Minibinder variants against an actinomycete MmyB-like ligand binding domain

An asparagine at the end of a β-strand marked this site on the target, an MmyB-like transcription regulator ligand binding domain-containing protein from Actinomycetes. The starting design, a 72-residue minibinder, both hydrogen-bonded to it and packed around it.

Target sequence: MRNARHDVLSTNHLGRALYSPLMESPARPLNTARFLFLDPASRSFFRDWERSADDVTGMLRIEAGRHPYDRDLSALIGELSTRSEEFAVRWARHDVRFHRTGTKRLHHPVVGDLDLDYLAMDLAEQDGLRLMVYTAPPGSPSADALAMLAAWAATEQSVPQDSEPAQPRTSERPGR

Starting binder sequence: SGRQRALMVEPTSSSDDDAVAEVVPSRDDRGRPQNLVRINGEVLLEVIIDNARNIAILRVREGDRIRIIIIR

Predicted complex (target, then binder):
């Protein structure tokens, strides 16, 4: 069974380090909406949690309109509606809102507070993928923190987080 | 080393159950650092880091055309 986000966090090294609290979340299947609405750690990570909740809900509303028969997406919305009053209230408002640019205010456990500019771009609509780019204003404290995070990620090396379940004995299968 | 950029590719839908997105570090033909975003092996996006101008250049493949976006 695939979920709506089974390959969702393809990242460069810095992107993976930035979202390490999401990567380490016990909420499963792993995705941003489950982390935000179901994992208490999201309250520390997203300093503007309410805005992030509005943005994620708006994105899900847009996707639900585009793909009304996607059962994995519908199952996710149903789960969030059942398990999170914050999601249920936002979903009932029917806001269709998605911000392509803005500021994301985060708290990272390694480097502290980050005020990041972001840009969201849809990659080829038929492929259903979005690129998120995060950076900091030059010369800002967040630029220094982001550079420290990048250096930290390099010294931790690219130890693959095991996002692939242990599926041993598929040595005969073509890799994917 | 110039401005740091964190990159994430995430699905906007689940209409392609077997799509595999990868972010692959590389260098362009001028030696500038770049990231390639591939979907099922096909390059759909190049993110080029231009440290001399302190910008990122996105080359987005849209069918037979390439869209260029500059990020400061």
């Amino acid at each position: 069974m695939r979920n709506a986000r089974h390959d969702v966090l393809s990242t460069n090294h810095l992107g993976r380090a930035l979202y390490s609290p999401l990567m380490e979340s016990p909420a499963r299947p792993l995705n941003t909406a489950r982390f935000l609405f179901l994992d208490p750690a999201s309250r520390s990570f997203f300093r503007d949690w309410e805005r992030s909740a509005d943005d994620v809900t708006g994105m899900l509303r847009i996707e639900a309109g585009r793909h009304p028969y996607d059962r994995d997406l519908s199952a996710l919305i149903g789960e969030l509606s059942t398990r999170s009053e914050e999601f249920a209230v936002r979903w009932a408002r029917h806001d269709v809102r998605f911000h392509r640019t803005g500021t994301k205010r985060l708290h990272h456990p390694v480097v502290g507070d980050l005020d990041l500019d972001y840009l969201a771009m849809d990659l080829a609509e038929q492929d259903g993928l979005r690129l998120m780019v995060y950076t900091a204003p030059p010369g800002s404290p967040s630029a220094d923190a982001l550079a420290m995070l990048a250096a930290w990620a390099a010294t931790e090396q690219s130890v693959p987080q095991d996002s692939e379940p242990a599926q041993p004995r598929t040595s005969e299968r073509p890799g994917r | 080393s110039g401005r740091q950029r964190a990159l994430m590719v995430e699905p906007t839908s689940s209409s392609d159950d077997d799509a595999v997105a990868e972010v692959v570090p590389s260098r362009d033909d001028r030696g500038r650092p770049q990231n390639l975003v591939r979907i099922n092996g096909e390059v759909l996006l190049e993110v080029i880091i231009d440290n001399a101008r302190n910008i990122a250049i996105l080359r987005v493949r849209e069918g037979d055309r390439i869209r260029i976006i500059i990020i400061r």

The binder's first strand paired with the target backbone around that residue, Asn12, and along Arg130 to Tyr134. All structures were computed, and the binding changes reflect a model's assessment of each predicted interface, not measurements. Each binder mutant was built on and compared with the best design so far, called the reference.

1. Leu7→Gly decreased predicted affinity. In the binder's first strand, leucine had lain against target Asn12 and Val133 while its backbone bonded to Asn12. The mutant could not be placed reliably, perhaps because glycine removed that packing and loosened the strand.

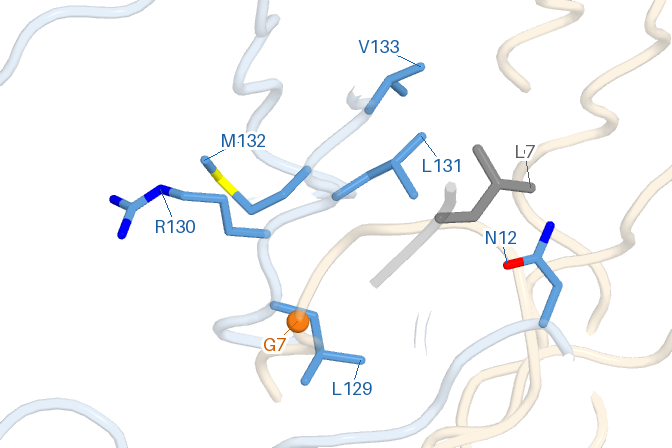
Leu7→Gly overlaid on the earlier pose near target Asn12 and Val133, with the old side chain gray, the new residue orange and target residues blue. Each close-up shows one of several predicted models, with close polar atoms joined by dashes; a bond that most other predictions lack is treated as absent in the text.

2. Glu22→Thr was predicted to be damaging. The second-strand glutamate had only grazed target Ser10, yet the mutant had no dependable binding pose. So marginal a contact did not explain the loss.

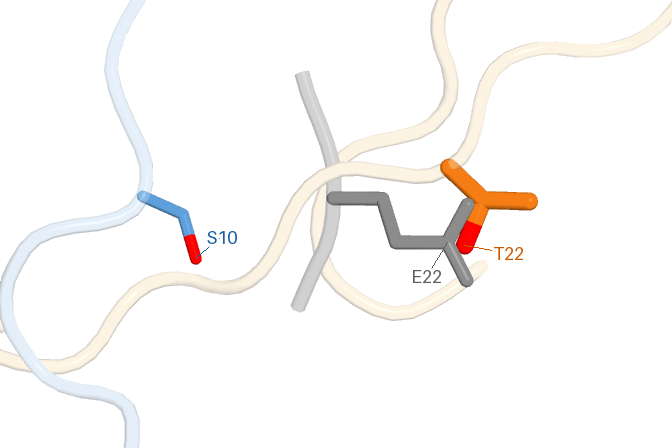
Glu22→Thr overlaid on the earlier pose beside target Ser10.

3. Pro11→Arg increased predicted affinity and gave a new reference. Proline had rested on target Arg5 and Val8, whereas arginine made backbone hydrogen bonds with target His6 and Asp7 and touched Leu9 and Leu129. Nearby, binder Val9 gained backbone pairing with target Leu9. Proline lacks an amide hydrogen, so the benefit may have come from better pairing of the first strand rather than from charge.

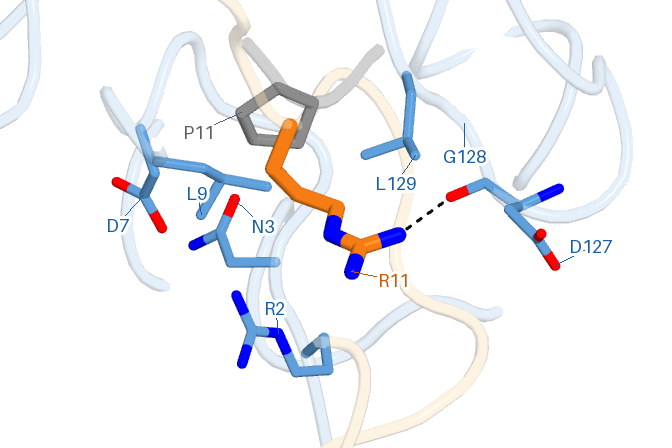
Pro11→Arg with target Asp7, Leu9 and Leu129.

4. Val23→Ile left predicted affinity about the same and was set aside. The longer second-strand side chain still met target Thr11 and Asn12, although the packing and backbone hydrogen bond with Ser10 were lost.

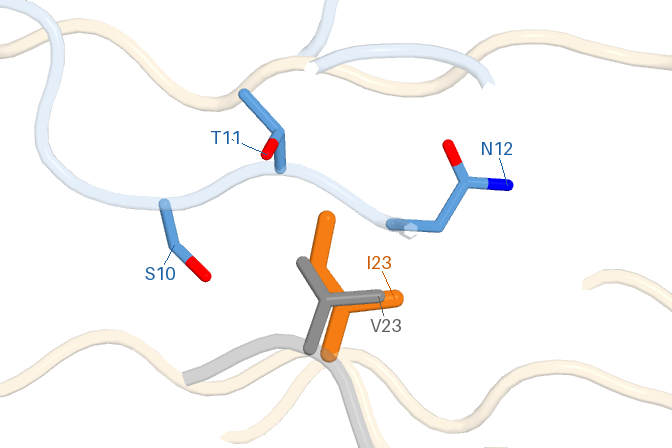
Val23→Ile with target Ser10, Thr11 and Asn12.

5. Arg5→Val was expected to enhance affinity greatly and was carried forward. This position, just before the first strand, kept its backbone bond to target Asn12 while its packing moved from Val133 to Thr135. Binder Ile71 also reached Thr135, and binder Gln4 lost its bond to it. An uncharged side chain plausibly suited this partly nonpolar surface, though the contacts hardly explained the size of the gain.

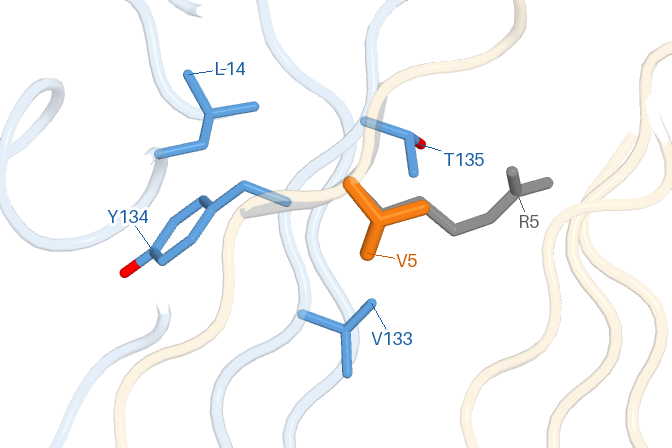
Arg5→Val with target Val133, Tyr134 and Thr135.

6. Leu44→Ile was predicted to be tolerated, without displacing the reference. In the fourth strand, isoleucine settled against target Leu123, which leucine had only brushed, but the closer hydrophobic contact brought no evident benefit.

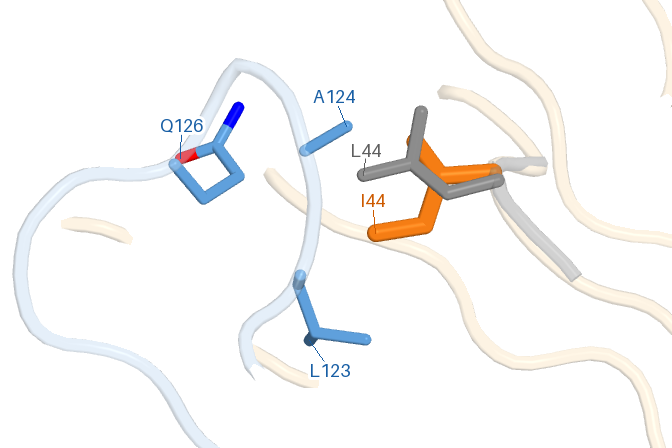
Leu44→Ile with target Leu123, Ala124 and Gln126.

7. Glu22→Leu made little difference to predicted affinity. Like glutamate, leucine scarcely reached target Ser10. The negative charge therefore seemed dispensable, and its removal was an unlikely cause of the earlier threonine result.

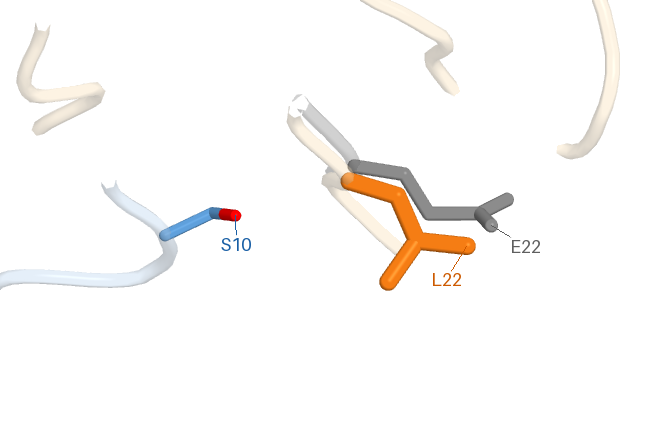
Glu22→Leu beside target Ser10.

8. Asp16→Ala + Val23→Ile was predicted to be advantageous and became the reference. In the loop after the first strand, aspartate had sat near the like charge of target Asp127, while alanine nestled against target Gly128 and Leu129. Binder Ser15 gained a hydrogen bond to Asp127, and binder Ala19 reached Leu129. Ile23 kept valine's contacts. Since it had been neutral on an earlier reference, relief of repulsion in the loop was the likelier explanation, although Ala16 was never tested alone.

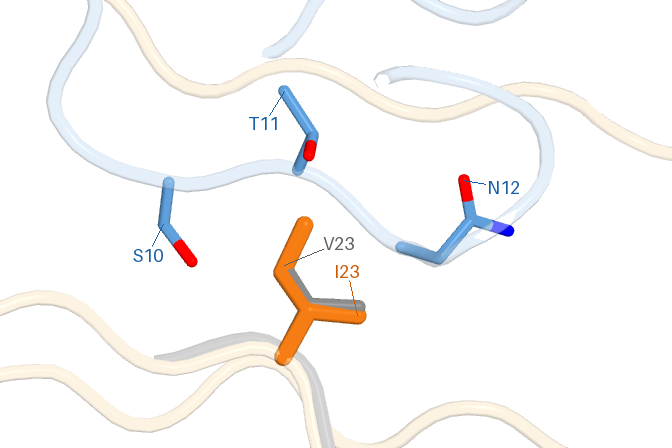
Val23→Ile, one of the paired mutations, with target Ser10, Thr11 and Asn12.

9. Thr12→Tyr + Leu45→Val held predicted affinity level and was not kept. The loop tyrosine preserved backbone pairing with target Gly128, lost threonine's additional bond to it, and added contacts with target Arg5, Asp122 and Leu129. In the fourth strand, valine touched target Leu131 as leucine had.

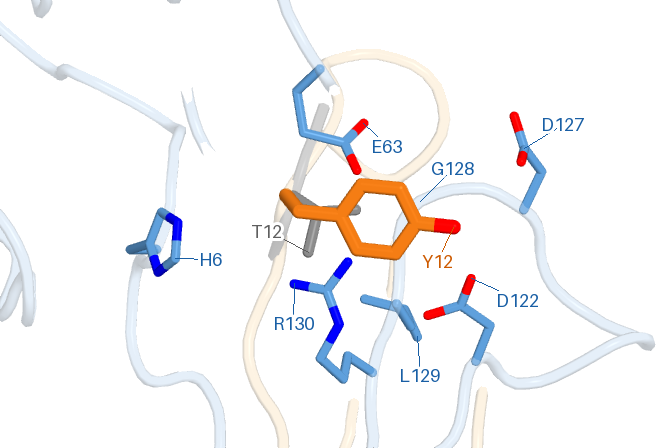
Thr12→Tyr with target Glu63, Asp122, Gly128 and Arg130.

10. Arg3→Phe + Ile39→Leu was predicted to be neutral. Near the binder's N-terminus, phenylalanine stayed on target Pro138 and exchanged a hydrogen bond to the Ala136 backbone for packing against Thr135. In the third strand, leucine retained target Leu129 but lost Leu123 and Gln126. Gains and losses may have cancelled.

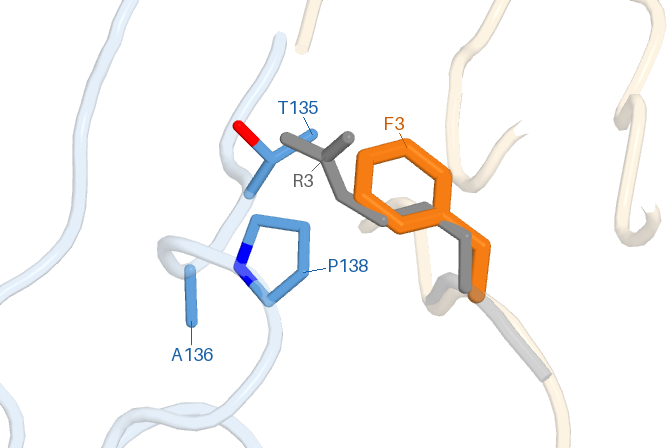
Arg3→Phe with target Thr135, Ala136 and Pro138.

11. Ala6→Glu was expected to reduce affinity. The first-strand alanine had fitted against target Leu14, Leu18 and Tyr134. Glutamate kept those contacts and the backbone pairing, and also reached target Gly15. Placing a carboxylate among nonpolar side chains probably cost more than was recovered elsewhere, including from a new salt bridge between binder Asp17 and target Arg5.

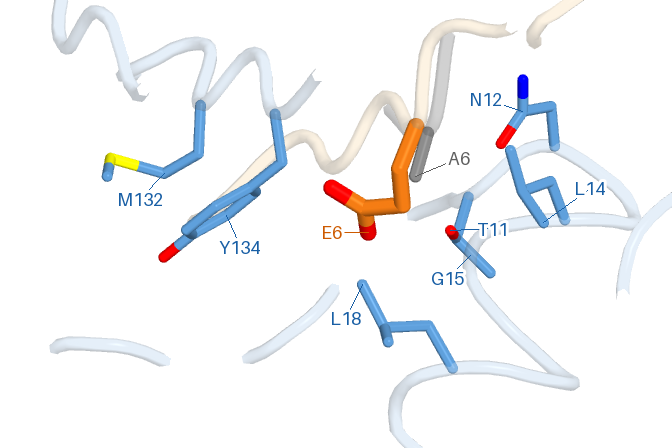
Ala6→Glu with target Leu14, Gly15, Leu18 and Tyr134.

12. With Gln4→Val, predicted affinity barely moved. Glutamine, in the N-terminal loop, had lain along the target helix at Leu146, Ala147 and Ala150. Valine kept only Leu146 of these, but added target Leu14 and a backbone bond to Thr135, apparently an even trade.

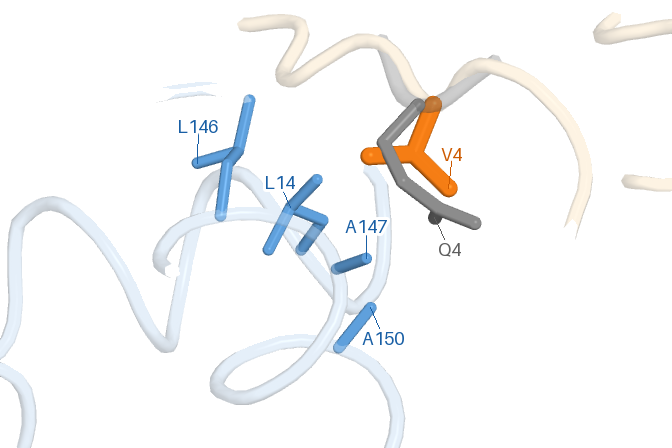
Gln4→Val with target Leu14, Leu146, Ala147 and Ala150.

13. Asp17→Glu was predicted to be tolerated, with no gain. The loop aspartate had bonded through its backbone to target Arg2 while lying near the negative charge of target Asp72. Glutamate made no persistent contact, suggesting that this position contributed little overall.

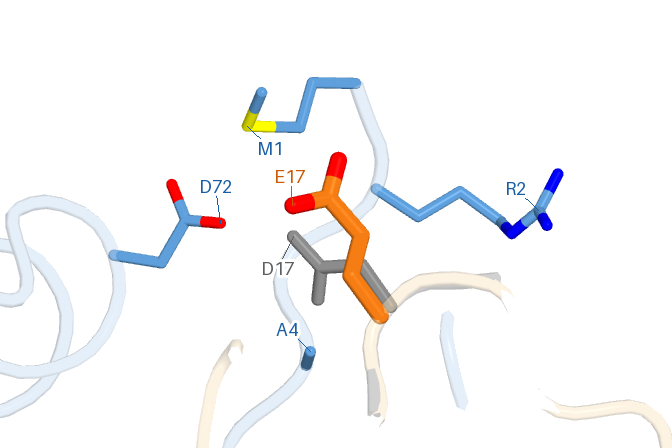
Asp17→Glu with target Arg2, Ala4 and Asp72.

14. Val5→Trp produced no clear change in predicted affinity. Tryptophan kept the backbone bond to target Asn12 and spread over Val133 and Thr135, while binder Ala6 and Leu7 each lost some packing. Because valine and tryptophan fared alike, shedding arginine's charge seemed more important here than size.

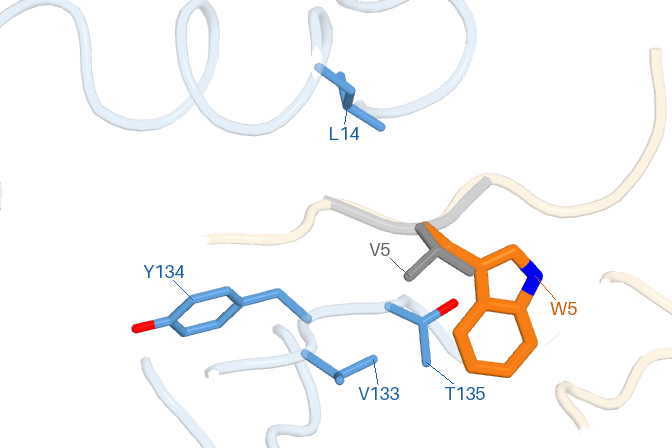
Val5→Trp with target Val133, Tyr134 and Thr135.

15. Asp17→Arg was expected neither to enhance nor to reduce affinity. Arginine replaced the like-charge encounter with target Asp72 with a salt bridge, but lacked the backbone bond to target Arg2. Solvation and loop mobility may have limited the value of the ion pair.

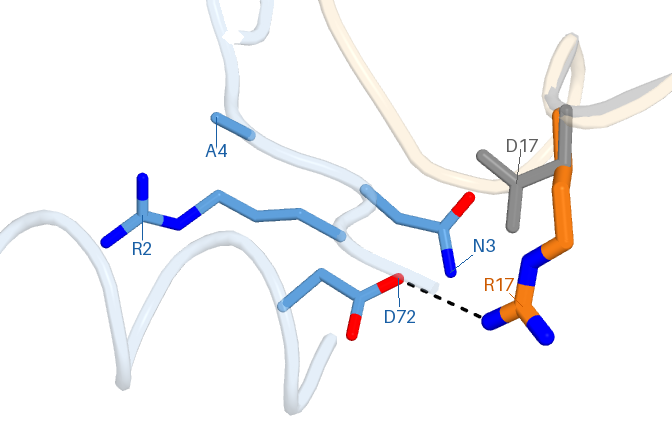
Asp17→Arg with target Arg2, Asn3 and Asp72.

16. Thr12→Glu + Ile39→Trp decreased predicted affinity. Glutamate formed a salt bridge with target Arg130 but also sat near the like-charged Glu63. Tryptophan kept target Leu129 and traded Leu123 and Gln126 for Leu9 and a hydrogen bond to Asp127. Meanwhile, binder Ser15 lost a bond to Asp127, and binder Ala16 left target Gly128 and Leu129. Repulsion or crowding of the loop could have been responsible, but neither mutation was tested separately.

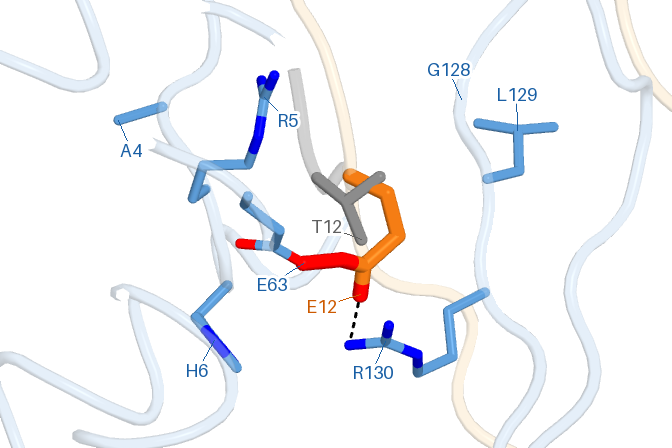
Thr12→Glu with target Glu63, Gly128 and Arg130.

The best design overall was mutant 8, which carried Arg5→Val + Pro11→Arg + Asp16→Ala + Val23→Ile. Its interface was modelled with confidence, and its predicted affinity was far above that of the start.

Final binder sequence: SGRQVALMVERTSSSADDAVAEIVPSRDDRGRPQNLVRINGEVLLEVIIDNARNIAILRVREGDRIRIIIIR

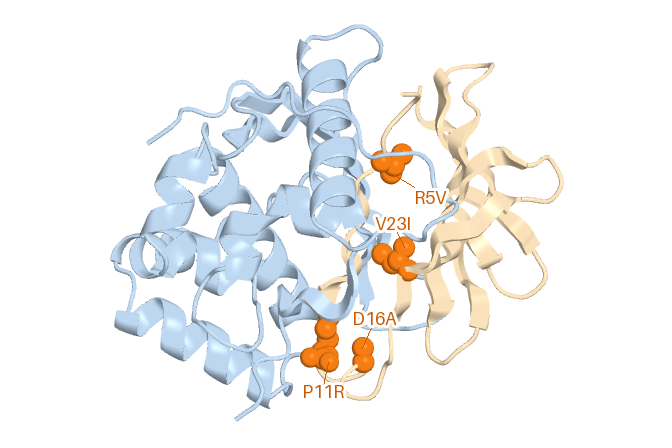
The whole final complex, with the target pale blue, the binder pale orange and the side chains that differ from the start as orange spheres.

The predictions favored a binder whose residues 6 to 12 paired with the target backbone, reaching Asp7 to Asn12 on one side and Gly128 to Tyr134 on the other. Within that stretch they preferred a small nonpolar alanine at position 6, leucine at 7 against target Asn12 and Val133, and a residue capable of backbone pairing, such as arginine, at 11. On its flanks they favored a hydrophobic side chain at binder position 5 and probably alanine over an acid at 16, near target Asp127. Binder positions 4, 17, 23 and 44 accepted the substitutions tried. The changes to avoid, by these predictions, were a return to arginine at 5 or proline at 11, glutamate at 6, glycine at 7, threonine at 22, and glutamate at 12 combined with tryptophan at 39.